The target is a DUF992 domain-containing protein from Labrys, possibly a single domain of it: MAADHARFDRGPALTGTGLLCAGLFALMLGTDPAAAAPRFVNCGGAAMLGAALLNCSHLAPAKPAQLCNFSWSLLQVGNVPQVVSGSFLLPPGASNAQVYQGAGYVAALASPVILCQDQN

The starting design is an 88-residue minibinder: GLKIKLNIPKKYRKAIDKFLEKYAKEFEELENAKTNEERKRIAKILFKGFLKVAKKLKPKEYMFPVIKEPNGDIIVQMTMTAKDDENN

The two are predicted to dock like this:
């Protein structure tokens, strides 16, 4: 019996099957998600017609303001990939607040990655 | 470079001017920051200070994005609207 996937070259315990992956994954699951946007933060991004727009809402007026950070891969005119990044303060109850507008973009290469935390 | 854009009603301008003076060093550090992590750290400090101002002034809406443009510029925009915007 292989030392349970010792043939996994170096023998990292990834081969503990789903167990090691579950173990590593469980460590990730055993911690509170600190970097994800909370469910009361809703953002939408669109890049078309020469512009990129990122709008966000804070749907829980009783929850704290949020410090959010984003990264957004966009395609600039001339097919030049660019990454726009930033931070913004999202007040409680904000409705469709525009946190970014940029010109010269023809497409998004990915959805914006947005990570928020309470800001007191 | 650093570009600061203010969309602030006249009634709030003195308070925002004081905020800018109080945090002038942090804005200078933001302009000179070399990494996204440093920019995030500085932005957190500025946001905490701005929240104190917003809690005092109680504007109808407020926003404070800090954006790094692909060309390297840092764009900071501070926005507030007054609750009685019709009669300033």
């Amino acid at each position: 019996m292989a030392a349970d996937h010792a043939r996994f070259d170096r023998g990292p315990a990834l081969t503990g099957t789903g167990l090691l992956c579950a173990g590593l994954f469980a460590l990730m699951l055993g911690t509170d998600p600190a970097a994800a946007a909370p469910r009361f933060v809703n953002c939408g991004g669109a890049a078309m017609l020469g512009a990129a727009l990122l709008n966000c809402s804070h749907l829980a007026p009783a929850k704290p303001a949020q410090l959010c950070n984003f990264s957004w891969s966009l395609l600039q005119v001339g097919n030049v990939p660019q990454v726009v990044s930033g931070s913004f303060l999202l007040p409680p109850g904000a409705s469709n607040a525009q946190v970014y507008q940029g010109a010269g973009y023809v497409a998004a290469l990915a959805s914006p990655v947005i990570l928020c935390q309470d800001q007191n | 470079g650093l570009k600061i854009k203010l969309n602030i009603p006249k009634k709030y301008r003195k308070a925002i001017d004081k905020f800018l003076e109080k945090y002038a060093k942090e804005f200078e550090e933001l302009e000179n920051a070399k990494t996204n992590e440093e920019r995030k750290r500085i932005a957190k400090i500025l946001f905490k200070g701005f929240l104190k101002v917003a809690k005092k002034l109680k504007p109808k809406e407020y926003m404070f994005p800090v954006i790094k443009e692909p060309n390297g510029d840092i764009i900071v925009q501070m926005t507030m609207t007054a609750k009685d915007d019709e009669n300033n």

The site consists mostly of β-strands. The binder's third strand pairs through backbone hydrogen bonds with target Ser85 and Ser87, while its second helix lies against target Leu67, Leu89 and Gln119. All structures and outcomes described here are computed, not measured.

The first mutant combines the binder edits R13K and V66T, and its predicted affinity is far lower than that of the start. Binder Arg13 has no steady target contact, whereas Val66 pairs with target Ser87. The mutant cannot be placed reliably on the target. The strand edit is the likelier cause, although it is not isolated.

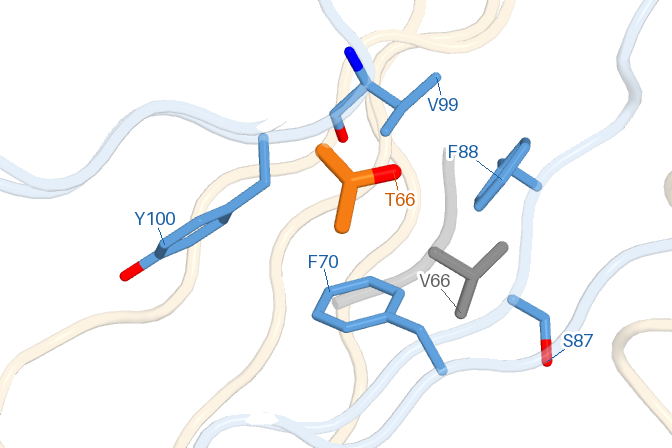
V66T is overlaid on the earlier pose near target Ser87 and Phe88, with the old side chain gray, the new one orange and target residues blue. Each close-up shows one of several predicted models, with close polar atoms joined by dashes; a bond that most other predictions lack is treated as absent in the text.

F47Q with K68V is predicted to be beneficial. In the binder's helix, Gln47 keeps the phenylalanine's contacts with target Leu67 and Leu89, gives up Phe88 and Gln119, and hydrogen-bonds to Ser87. Binder Val68 retains the backbone bond to target Ser85, though binder Phe64 loses its bond to target Leu89. The gain may reflect the new polar contacts or valine's preference for strands. Both edits are carried forward.

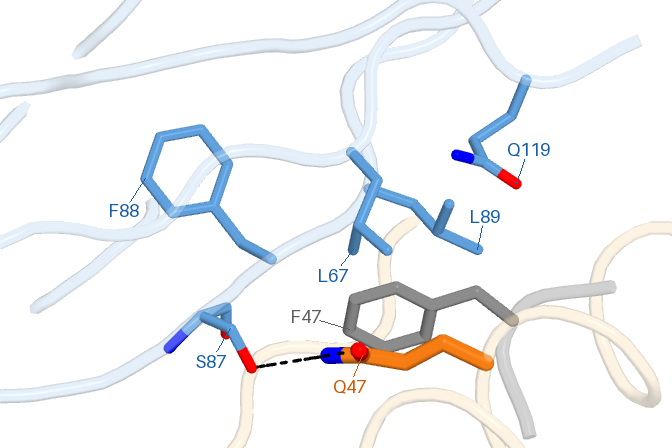
F47Q is shown with target Leu67, Ser87 and Leu89.

For M63S with P70L, the predicted effect is strongly negative relative to the best design so far. Binder Met63 ordinarily rests on target Ala97, Gln98 and Val99, and binder Pro70 on target Gln82 and Val84. No dependable pose emerges, so lost packing and a loosened loop are only possible explanations.

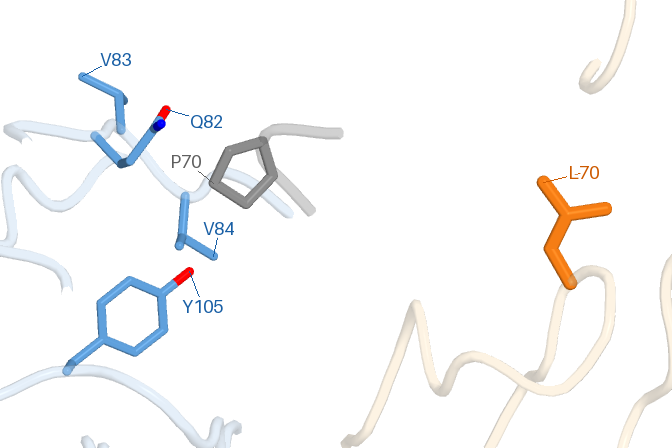
P70L is overlaid on the earlier pose beside target Gln82 and Val84.

I67F alone lowers predicted affinity. Isoleucine in the binder's third strand touches both target Phe70 and Tyr100, but phenylalanine keeps only Tyr100. Binder Pro65 gains target Val99 while binder Pro70 loses target Val84, suggesting that the larger ring shifts how the strand sits.

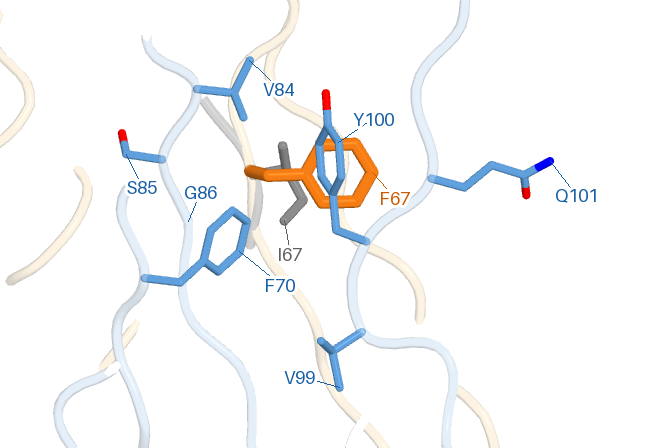
I67F is shown with target Phe70 and Tyr100.

Together, P65T and E69S are predicted to be strongly deleterious. Binder Thr65 packs more closely than proline against target Phe88 and Val99, while binder Ser69 loses glutamate's marginal contact with target Tyr100 and Tyr105. The helix also gains contacts, so the interface does not readily explain the decline.

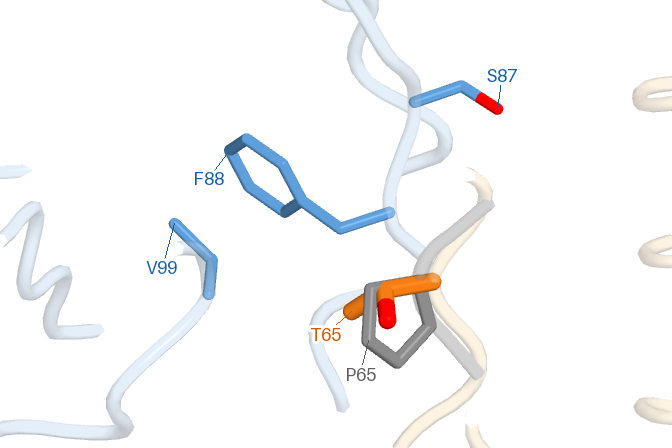
P65T appears beside target Phe88 and Val99.

Predicted affinity is much lower with M63H and V66H. The edits replace the binder residues that pack near target Ala97 and pair with target Ser87, and the resulting pose is uncertain. Polar rings may fit poorly at one or both strand positions.

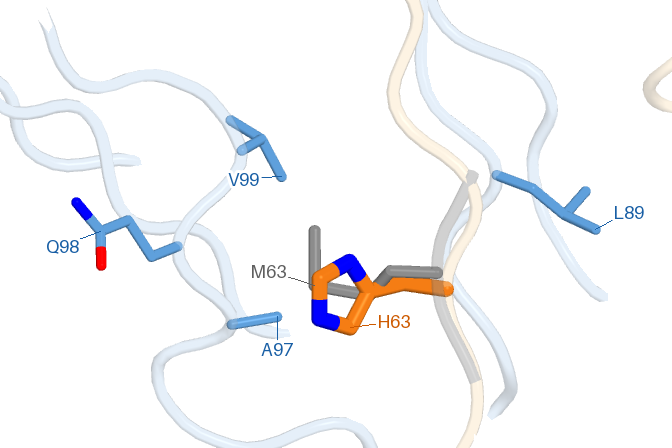
M63H is shown with target Ala97, Gln98 and Val99.

M63L with V66T also has a strongly negative predicted effect. Binder Leu63 keeps target Ala97 but loses Gln98 and Val99, and binder Thr66 preserves the backbone bond to target Ser87. Threonine resembles valine in shape, so any cost it carries may come from its polar hydroxyl.

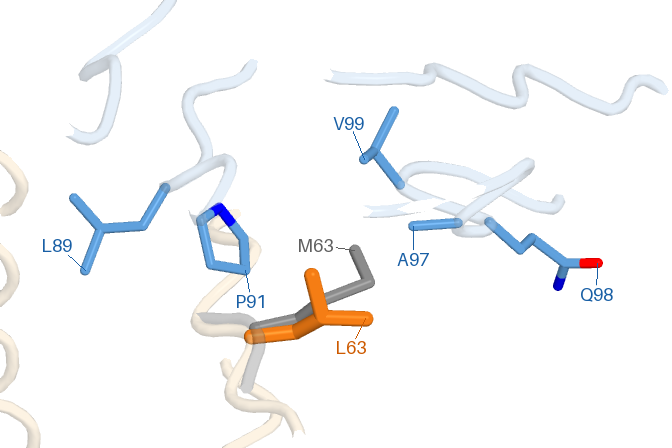
M63L appears near target Ala97 and Val99.

V68F alone raises predicted affinity. The backbone bond to target Ser85 persists, and the ring now lies against target Ser85 and Gly86. Binder Asn36 also gains a hydrogen bond to that serine. Glycine leaves the strand surface exposed, which plausibly suits a flat aromatic side chain. The edit joins the best design so far.

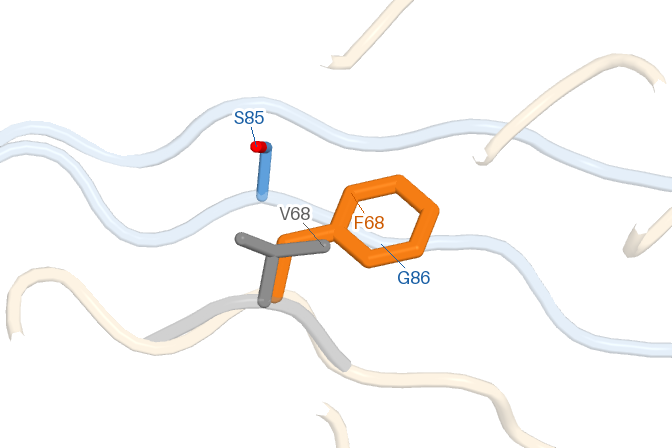
V68F is shown with target Ser85 and Gly86.

The mutant carrying F64M and N71D is predicted to be deleterious. Both edits lie in binder loops. Methionine, like phenylalanine, only grazes target Ser87, Phe88 and Leu89, and neither residue at binder position 71 makes a steady contact. These contacts leave the loss unexplained.

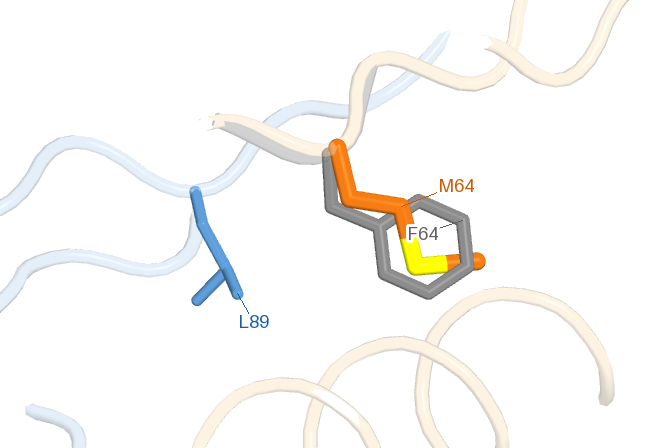
F64M appears beside target Leu89.

Q47A with M63L has a positive predicted effect. Binder Ala47 trades contact with target Leu67 and the Ser87 hydrogen bond for packing against Leu89, which binder Phe64 now also engages. Binder Leu63 retains target Ala97 but not Gln98. A small side chain may let the helix settle closer, though neither edit is isolated. Leucine's presence here also points to threonine as the liability in the earlier M63L and V66T pair. Q47A and M63L are both retained.

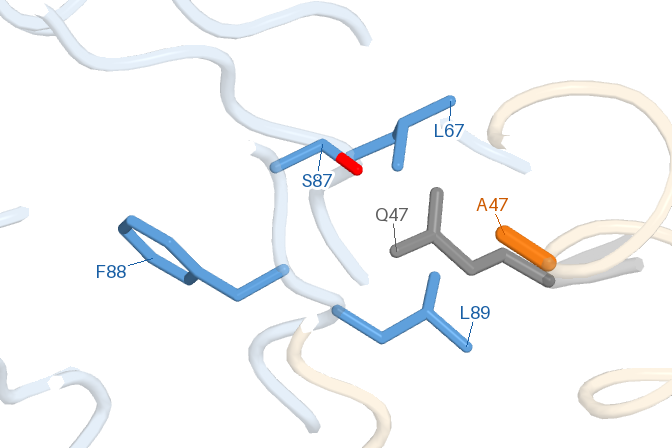
Q47A is shown with target Leu67, Ser87 and Leu89.

With F50Q and V66M, predicted affinity is far lower. Beforehand, binder Phe50 only brushes target Leu89, and binder Val66 pairs with target Ser87. The mutant has no reliable placement, perhaps because the edits disturb the binder's own packing.

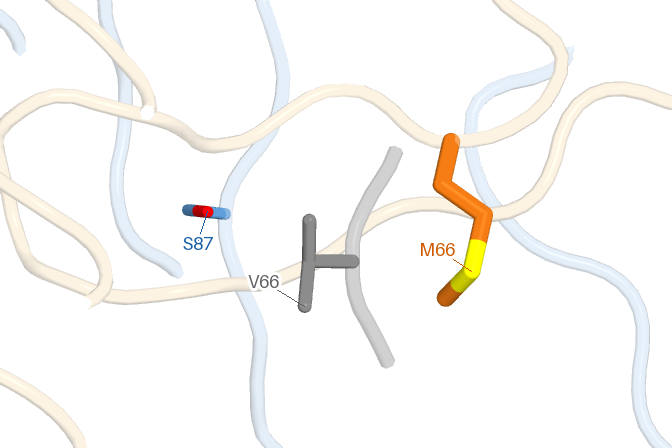
V66M is overlaid on the earlier pose next to target Ser87.

F64L is predicted to be neutral and is not retained. Binder positions 64 and 47 lose their packing against target Leu89, while binder Leu51 gains target Leu89 and Asn120. Neighboring hydrophobic side chains seem able to stand in for one another here.

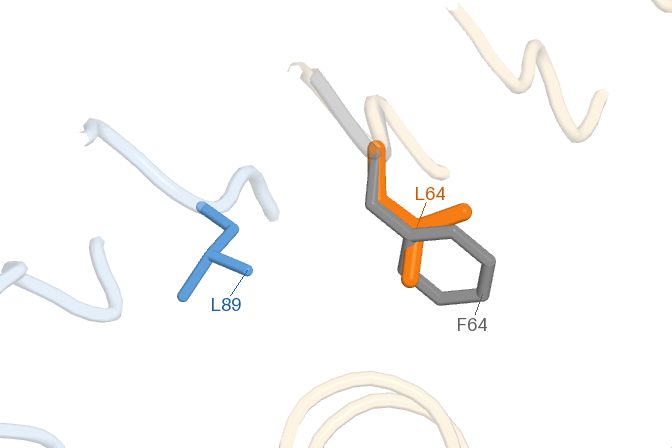
F64L is shown beside target Leu89.

The predicted effect of N36Y with A47M is negative. Binder Tyr36 replaces a hydrogen bond to target Ser85 with packing. Binder Met47 reaches target Leu67, Ser87 and Phe88 in addition to Leu89, but binder Phe64 loses its hold on that leucine. Either crowding or the missing hydrogen bond could contribute.

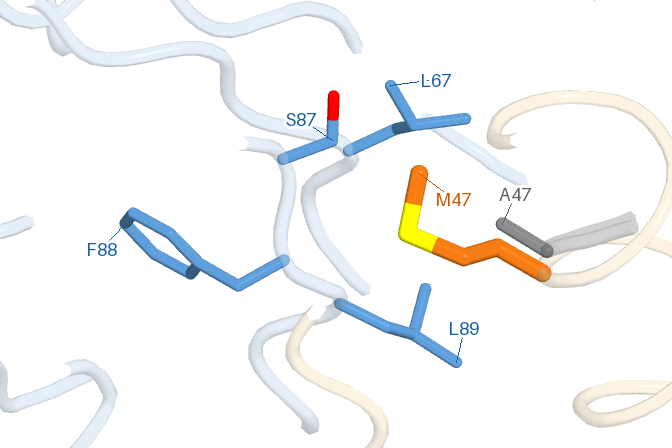
A47M appears among target Leu67, Ser87, Phe88 and Leu89.

P65K with F68D leaves predicted affinity about the same. Binder Lys65 packs against target Phe88 and Val99, which proline only skims, and hydrogen-bonds to the target Gln98 backbone. Binder Asp68 keeps the strand pairing, loses target Gly86 and adds a hydrogen bond to Ser85. Gains and losses may cancel, and neither edit is kept.

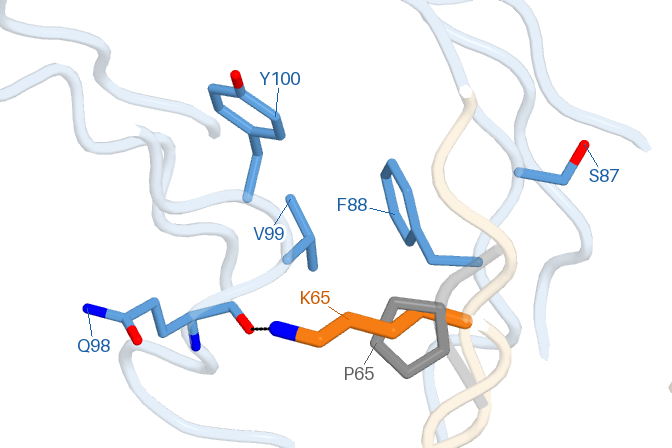
P65K is shown with target Phe88, Gln98 and Val99.

K55N is likewise predicted to be neutral and is set aside. Lysine in the binder's helix touches target Asn120 and hydrogen-bonds to its backbone, whereas the shorter asparagine scarcely reaches it. The bond from binder Asn36 to target Ser85 also disappears, suggesting that neither interaction is essential.

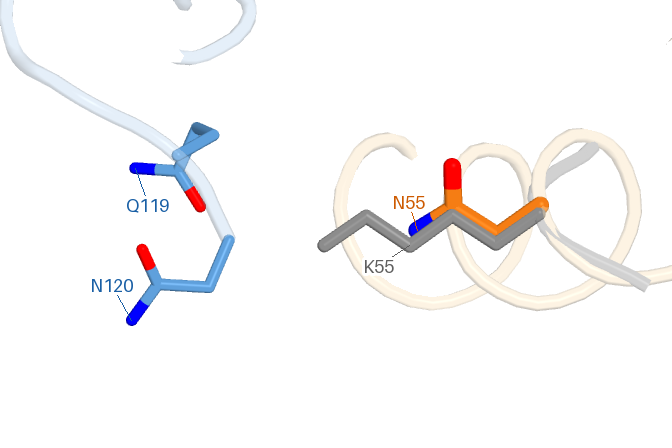
K55N appears near target Gln119 and Asn120.

F50H with E69Y is predicted to be strongly deleterious. Binder Phe50 lies at the fringe of target Leu89, and binder Glu69 at the fringe of target Tyr100 and Tyr105. The mutant yields no trustworthy pose, and such light contacts do not account for so large an effect.

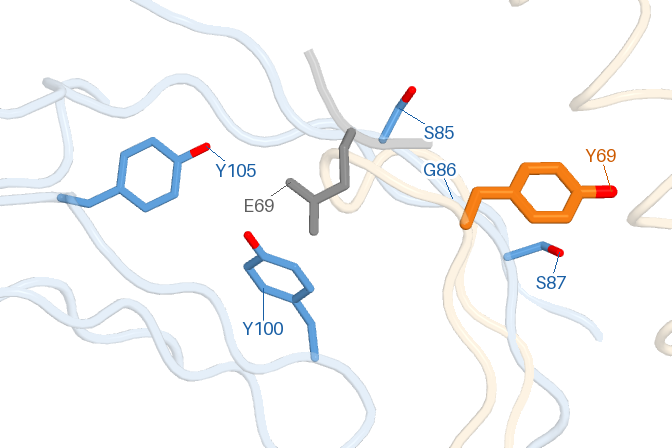
E69Y is overlaid on the earlier pose near target Tyr100 and Tyr105.

Combining K55Q and L63V gives much lower predicted affinity. Binder Gln55 loses the hydrogen bond to target Asn120, and binder Val63 hardly reaches target Ala97, where leucine packs. Because K55N loses the same bond with little consequence, the shorter valine is the more probable cause.

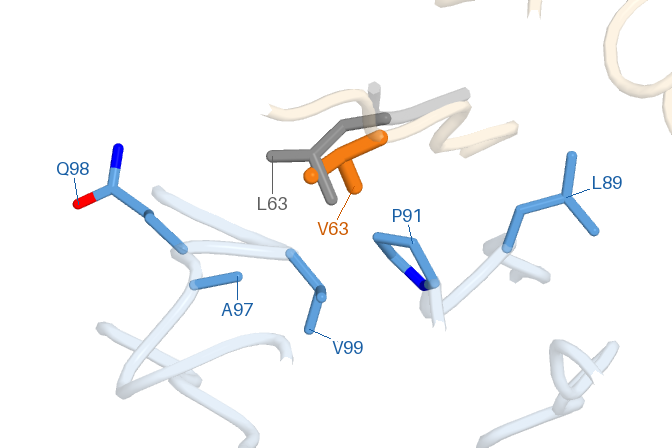
L63V is shown with target Leu89, Ala97 and Val99.

L51E with V66I has a negative predicted effect. Binder position 51 moves from target Gln119 to Leu89, while binder Ile66 keeps the backbone bond to target Ser87. Binder Asn36, Ala47 and Lys48 all lose contacts. A charge beside the target's leucine may be unfavorable, as may extra bulk in the strand.

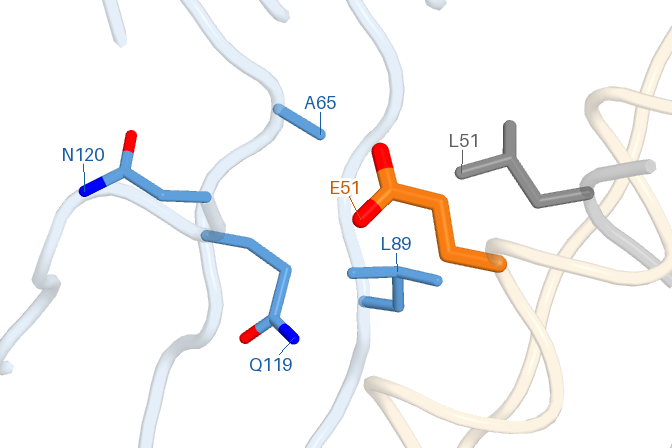
L51E appears with target Leu89 and Gln119.

The best design overall carries F47A, M63L and K68F relative to the start, with far higher predicted affinity and a confidently modelled interface: GLKIKLNIPKKYRKAIDKFLEKYAKEFEELENAKTNEERKRIAKILAKGFLKVAKKLKPKEYLFPVIFEPNGDIIVQMTMTAKDDENN

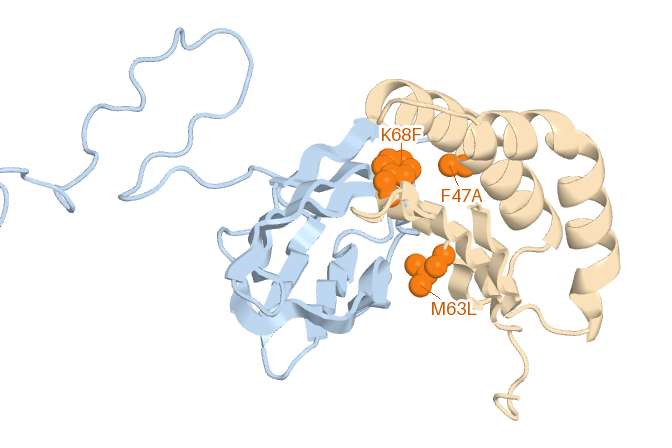
The final complex shows the target in pale blue and the binder in pale orange, with side chains that differ from the start as orange spheres.

The predictions favor a binder whose positions 66 and 68 pair with the backbone of target Ser87 and Ser85. Single edits support phenylalanine over valine at binder position 68, against target Ser85 and Gly86, and isoleucine over phenylalanine at binder position 67, against target Phe70 and Tyr100. Paired edits suggest, less directly, that the binder is best served by valine at 66, a small residue at 47 facing target Leu89, and leucine or methionine at 63 to reach target Ala97. The binder tolerates leucine at 64 and asparagine at 55. On the same paired evidence, the predictions disfavor polar or larger residues at binder position 66, short or polar ones at 63, polar replacements for Phe50 or Leu51, and the tested substitutions of Glu69 and Pro70.